Interviewer: What is the target?

Designer: An HTH bat-type domain-containing protein from Halapricum, possibly just one domain of it. Its site includes helical residues Ala28, Ala29, Gln31, Ala32, Arg35, Tyr36, Glu57, Phe58 and Arg68, and loop residues Thr27, Asp59 and Arg60.

Interviewer: The target sequence is: MDDASVSIDAVSWTDSGPHVVPVDSVTAAQQATARYAVACGYYDDPRRAHLADIAAEFDRSKSAISQRLSAVERQLVRSFVDASDDPNDRIEC

The starting nanobody, numbered sequentially, is: QVQLVESGGGLVQAGGSLRLSCVVSGSSSSFSVAGWYRQAPGKQRELVAAITAGGSAFYVDSVKGRFTISKDNAKKTVYLQMNSLKPEDTADYFCNLEISSYGDDLVWGQGTQVTVSS

Designer: Every structure and binding change here is a computed prediction, not a measurement. Edited residues are always the nanobody's.

Interviewer: Do tyrosine in place of Ser30, arginine in place of Ser32, isoleucine in place of Val33 and tryptophan in place of Phe58 undermine the start?

Designer: Yes, predicted binding falls sharply, with no reliable pose. Originally, CDR1's Ser32 hydrogen-bonds to the backbone of target Phe58, and Val33 packs against that residue. Larger side chains may crowd this spot.

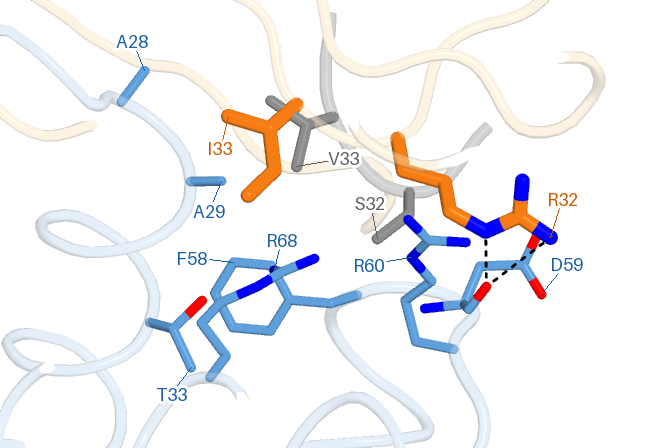
Positions 32 and 33 changing to arginine and isoleucine near target Phe58, with old side chains gray, new orange and target blue. The close-ups each come from a single predicted structure, whose polar contacts are dashed; the text counts only contacts that most of the models share.

Interviewer: What is the net effect of tyrosine in place of Phe31 and Ser101, serine in place of Glu98 and threonine in place of Ile99?

Designer: A predicted loss. Tyr101 packs against target Ala64 and Thr99's backbone bonds to target Arg60, but CDR3 loses Glu98's salt bridge with target Arg68, which may matter more.

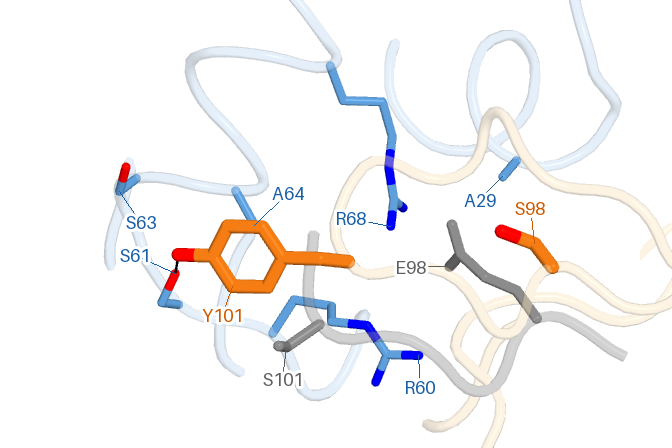
Tyr101 and Ser98 with target Ala64 and Arg68.

Interviewer: Arginine in place of Ser30, leucine in place of Tyr59 and asparagine in place of Asp104 leave binding about equal. True or false?

Designer: True, as modelled. The pose shifts and position 30 trades a hydrogen bond to target Asp59 for a salt bridge, with no overall benefit.

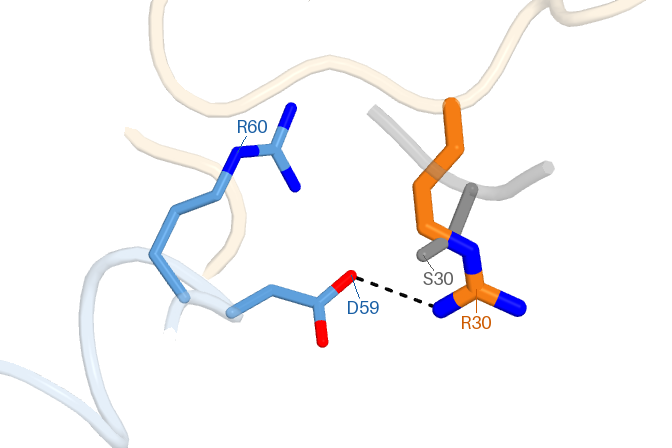
Arg30 with target Asp59 and Arg60.

Interviewer: Stronger or weaker with leucine in place of Ser32, aspartate in place of Gly54 and phenylalanine in place of Tyr102?

Designer: Much weaker in the prediction, without a dependable pose. Leucine lacks Ser32's hydroxyl. CDR2's Gly54 bonds backbone to backbone with target Glu57, which could repel an aspartate.

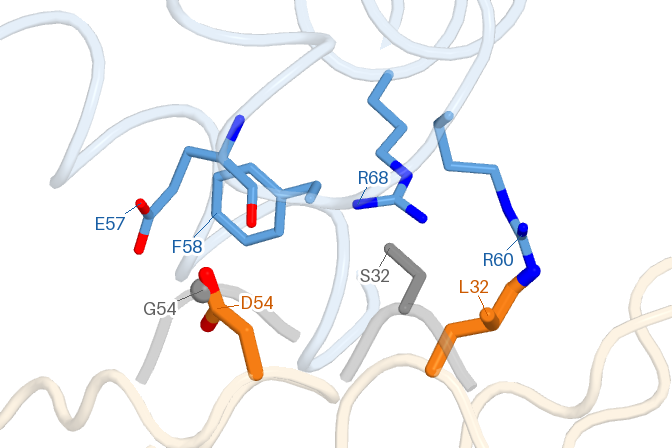
Leu32 and Asp54 with target Glu57 and Phe58.

Interviewer: Aspartate in place of Ser101, proline in place of Tyr102 and Asp105, and leucine in place of Asp104: gain, loss or wash?

Designer: A predicted gain, making this the running best. The pose shifts, Tyr102's packing on target Gln67 disappears, and only Pro102 even grazes the target. These contacts don't explain it, though prolines might stiffen CDR3 helpfully.

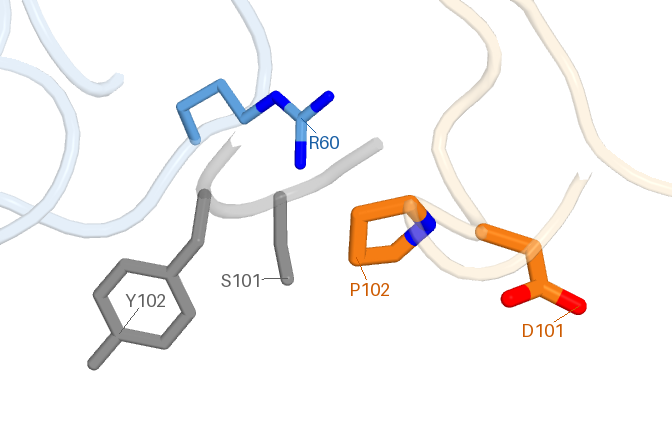
Pro102 and Asp101 with target Arg60.

Interviewer: Do glutamate in place of Ser32, proline in place of Val33 and glycine in place of Ser100 undermine the running best?

Designer: Yes, severely in the model, which finds no convincing pose. Proline could distort CDR1 where Val33 packs against target Ala29 and Phe58, and glutamate may not reproduce Ser32's bond.

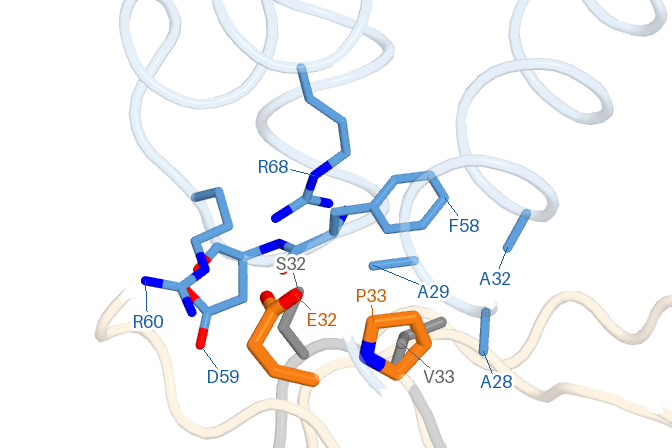
Pro33 and Glu32 with target Ala29 and Phe58.

Interviewer: What results from threonine in place of Val33, valine in place of Ala53 and Asn96, and tyrosine in place of Leu106?

Designer: A large predicted loss, with the pose uncertain. Threonine brings polarity to a hydrophobic contact, and valine cannot make Asn96's side-chain hydrogen bond to target Ser25. Either could contribute.

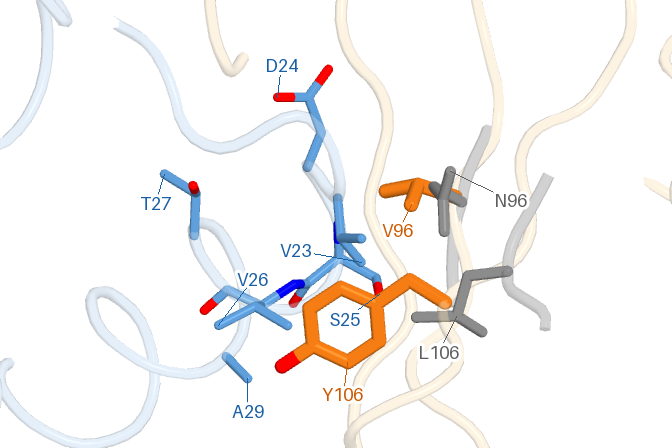
Tyr106 and Val96 with target Ser25.

Interviewer: Aspartate in place of Ser28, serine in place of Tyr59 and glutamate in place of Leu106 make little difference. True?

Designer: False; predicted binding improves, and this becomes the running best. None of the new residues steadily touches the target. The pose shifts, and the nanobody's Phe58 exchanges target Tyr36 for Gln31, so the benefit may be indirect.

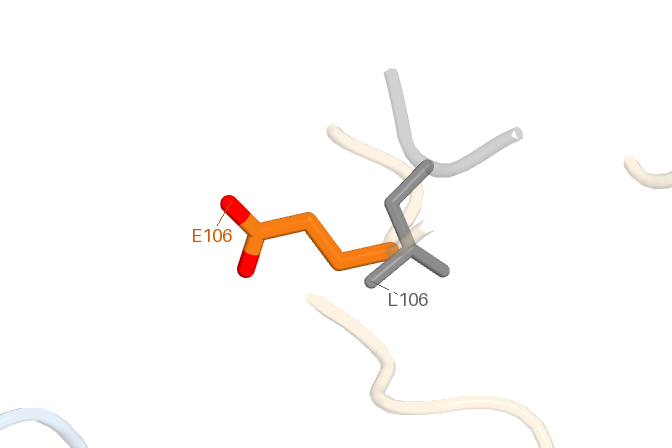
Glu106, with no target residue close enough to draw.

Interviewer: Stronger or weaker with isoleucine in place of Phe58, proline in place of Ile99 and asparagine in place of Gly103?

Designer: Weaker, as computed. Pro99 keeps the backbone bond to target Arg60. Ile58 packs against target Gln31 and Arg35 but misses Ala32, suggesting that a flat ring covers this helix better.

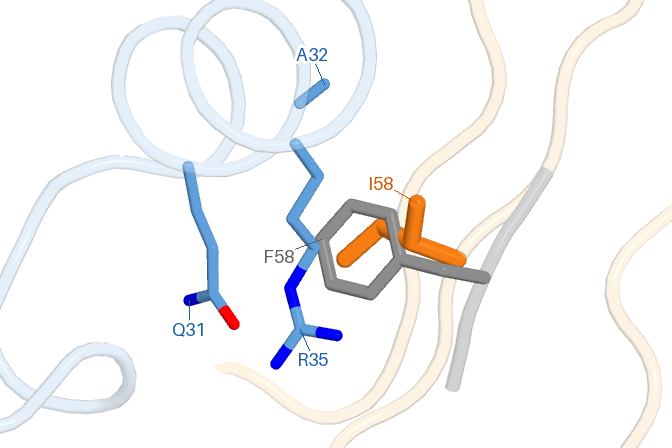
Ile58 with target Gln31, Ala32 and Arg35.

Interviewer: Gain, loss or wash for aspartate in place of Thr52, leucine in place of Gly54 and arginine in place of Ser100?

Designer: A heavy predicted loss. Arg100 forms a salt bridge with target Asp59, but nanobody positions 52, 54 and 56 all lose their hydrogen bonds to target Glu57. That network probably outweighs the new charge pair.

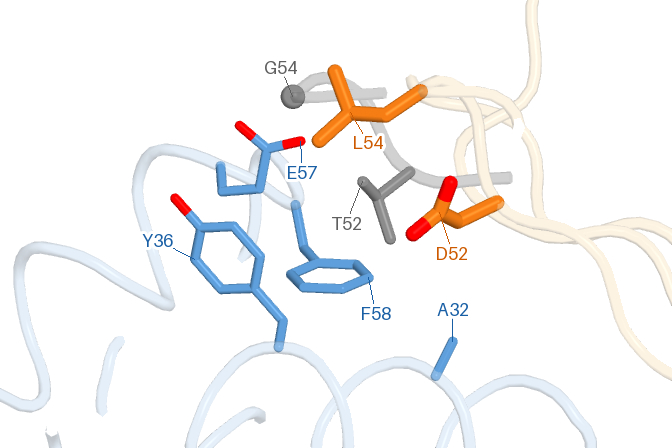
Asp52 and Leu54 with target Glu57 and Phe58.

Interviewer: Do arginine in place of Ser32, glutamine in place of Thr52, tryptophan in place of Phe58 and threonine in place of Pro102 undermine the running best?

Designer: Yes, greatly, and no trustworthy pose is predicted. Ser32, Thr52 and the nanobody's Phe58 all lie against the target, so enlarging them together may prevent a close fit.

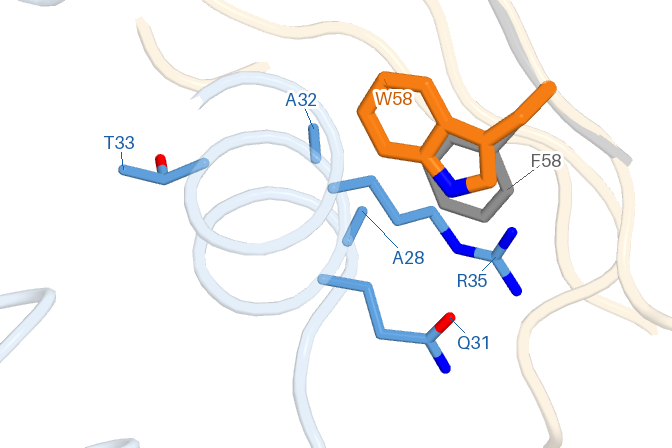
Trp58 with target Gln31, Ala32 and Arg35.

Interviewer: What is the net effect of asparagine in place of Gly54, glutamate in place of Phe58, tryptophan in place of Ser59 and tyrosine in place of Pro102?

Designer: A large computed loss. The nanobody sits differently, and all four lack steady contacts. Gly54's bond and the ring's packing vanish, and Glu58 finds no salt bridge with target Arg35.

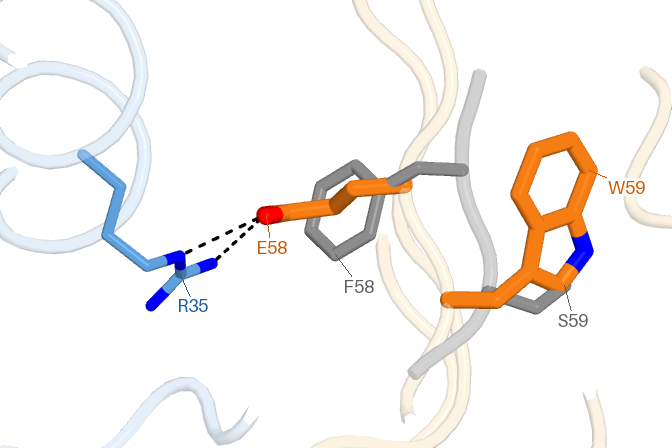
Glu58 and Trp59 with target Arg35.

Interviewer: Methionine in place of Phe58, phenylalanine in place of Glu98 and glutamate in place of Ser100 bind comparably. True?

Designer: False; the prediction is far worse. Glu100 takes over Glu98's salt bridges with target Arg60 and Arg68, but the pose shifts. Met58 misses target Gln31, and framework Tyr37 loses its bond to target Ala28's backbone. Pairing the charges apparently isn't enough.

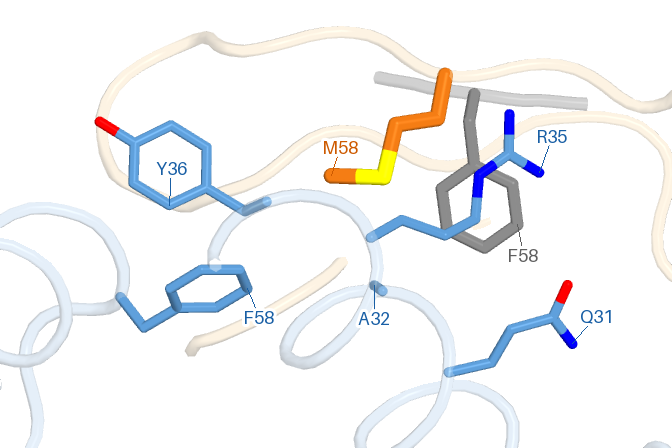
Met58 with target Gln31, Ala32 and Arg35.

Interviewer: Stronger or weaker with asparagine in place of Gly35 and Ser56, tryptophan in place of Thr52 and arginine in place of Pro102?

Designer: Far weaker, the model suggests, with no credible pose. Thr52 and Ser56 offer small hydroxyl groups to target Glu57, an arrangement tryptophan probably cannot fit.

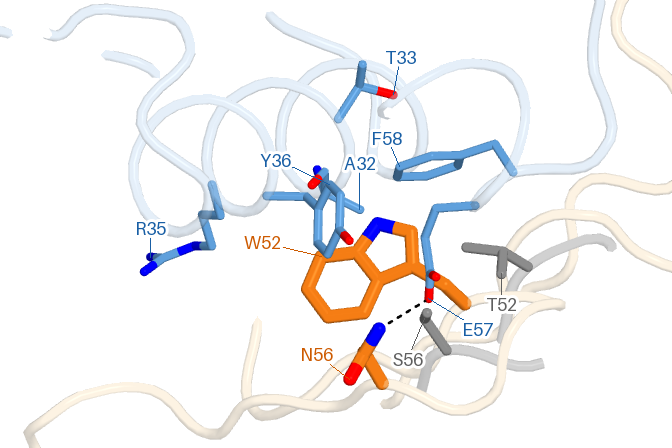
Trp52 and Asn56 with target Tyr36 and Glu57.

Interviewer: Glutamate in place of Gly54, isoleucine in place of Phe58 and glutamine in place of Ser100: gain, loss or wash?

Designer: A steep predicted loss. Glu54 keeps the backbone bond but puts an acid against target Glu57. The pose shifts, and the nanobody's Val33 and Leu47 leave target Ala28.

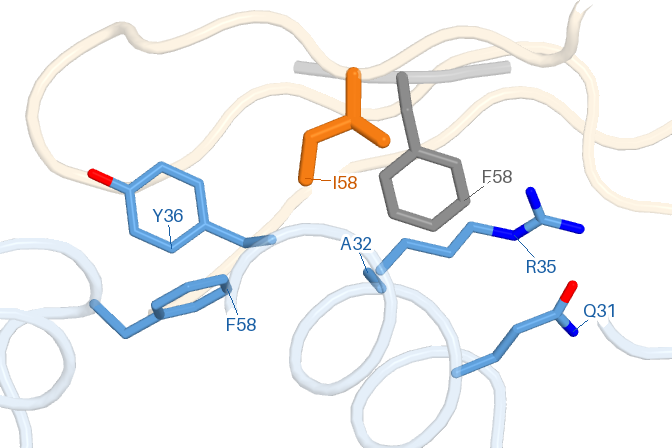
Ile58 with target Arg35 and Tyr36.

Interviewer: Do asparagine in place of Ser32, arginine in place of Gly54 and threonine in place of Asp101 undermine the running best?

Designer: Yes, substantially in the prediction. Asn32 keeps its hydrogen bond and Arg54 bonds to the backbone of target Ala56 and Glu57. Yet the nanobody's Thr52 and Ser56 lose part of their hold on Glu57, suggesting position 54 needs smallness more than opposite charge.

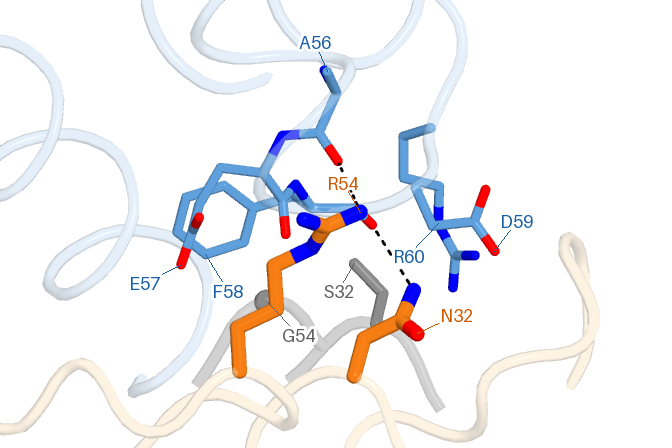
Asn32 and Arg54 with target Ala56, Glu57 and Phe58.

Interviewer: What results from tyrosine in place of Ser32 and Phe58, and lysine in place of Ser56?

Designer: A large predicted loss, with no settled pose. Lysine could in principle pair with target Glu57, but may be too long to mimic Ser56's close hydrogen bonding.

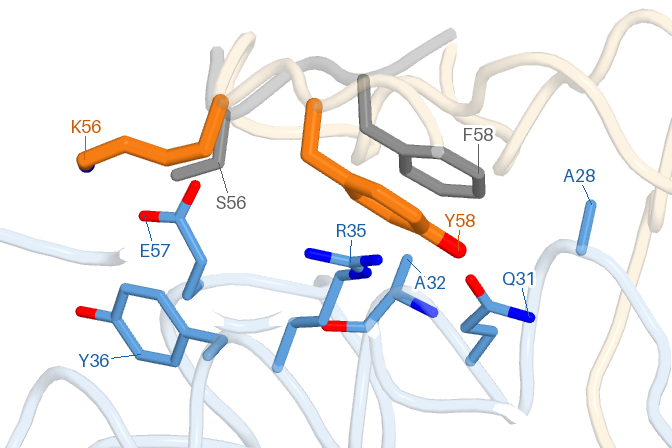
Tyr58 and Lys56 with target Arg35, Tyr36 and Glu57.

Interviewer: Proline in place of Ser32, leucine in place of Gly35 and Ile99, and isoleucine in place of Phe58 leave binding level. True?

Designer: False; modelled binding is much worse. Pro32 loses serine's hydrogen bond. Leu35 packs against target Ala28 while the nanobody's Val33 and Tyr37 lose contacts there, as though leucine wedges them away.

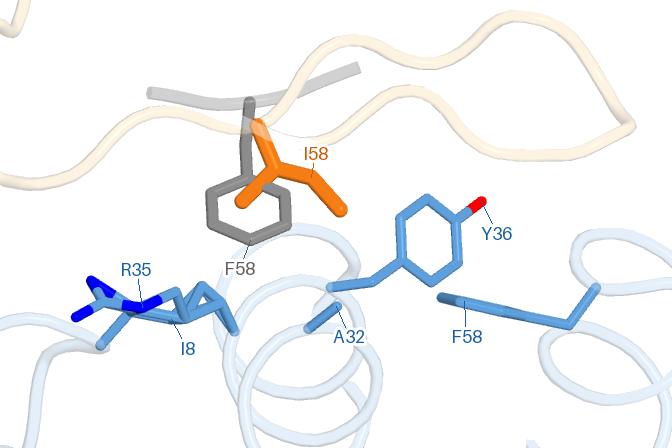
Ile58 with target Arg35 and Tyr36.

Interviewer: Stronger or weaker with tyrosine in place of Ser59, serine in place of Asp101 and aspartate in place of Leu104?

Designer: Predicted weaker. These restore starting residues, and only Tyr59 brushes the target, at Arg35. Glu98 stops packing against target Arg60, hinting that peripheral residues help position the contacting ones.

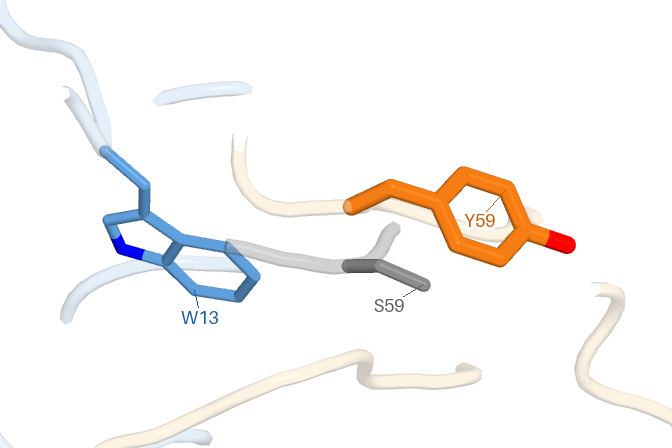
Tyr59 with target Trp13.

Interviewer: Which design is best overall?

Designer: The one adding Asp28, Ser59 and Glu106 to Asp101, Pro102, Leu104 and Pro105. It is predicted to bind far better than the start, with moderate confidence in its interface.

Its sequence is: QVQLVESGGGLVQAGGSLRLSCVVSGSDSSFSVAGWYRQAPGKQRELVAAITAGGSAFSVDSVKGRFTISKDNAKKTVYLQMNSLKPEDTADYFCNLEISDPGLPEVWGQGTQVTVSS

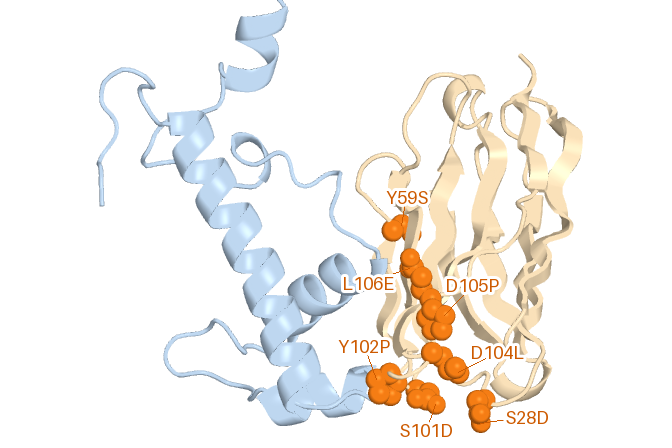
The final complex, target pale blue and nanobody pale orange, with changed side chains as orange spheres.

Interviewer: What does this target want?

Designer: The predictions favor small nanobody residues around target Glu57 and Phe58: hydroxyls at Ser32, Thr52 and Ser56, and glycine at 54. They favor Val33, Tyr37 and Leu47 around target Ala28, and phenylalanine at 58 across target Gln31, Ala32 and Arg35. In CDR3, acidic Glu98 pairs with target Arg60 and Arg68, Ile99's backbone bonds to Arg60, and Ser100 bonds to target Asp59.

Edits always come in groups, so individual effects remain inferred. Still, the predictions favor changes at the periphery, and avoiding added bulk or charge among the small residues at the core.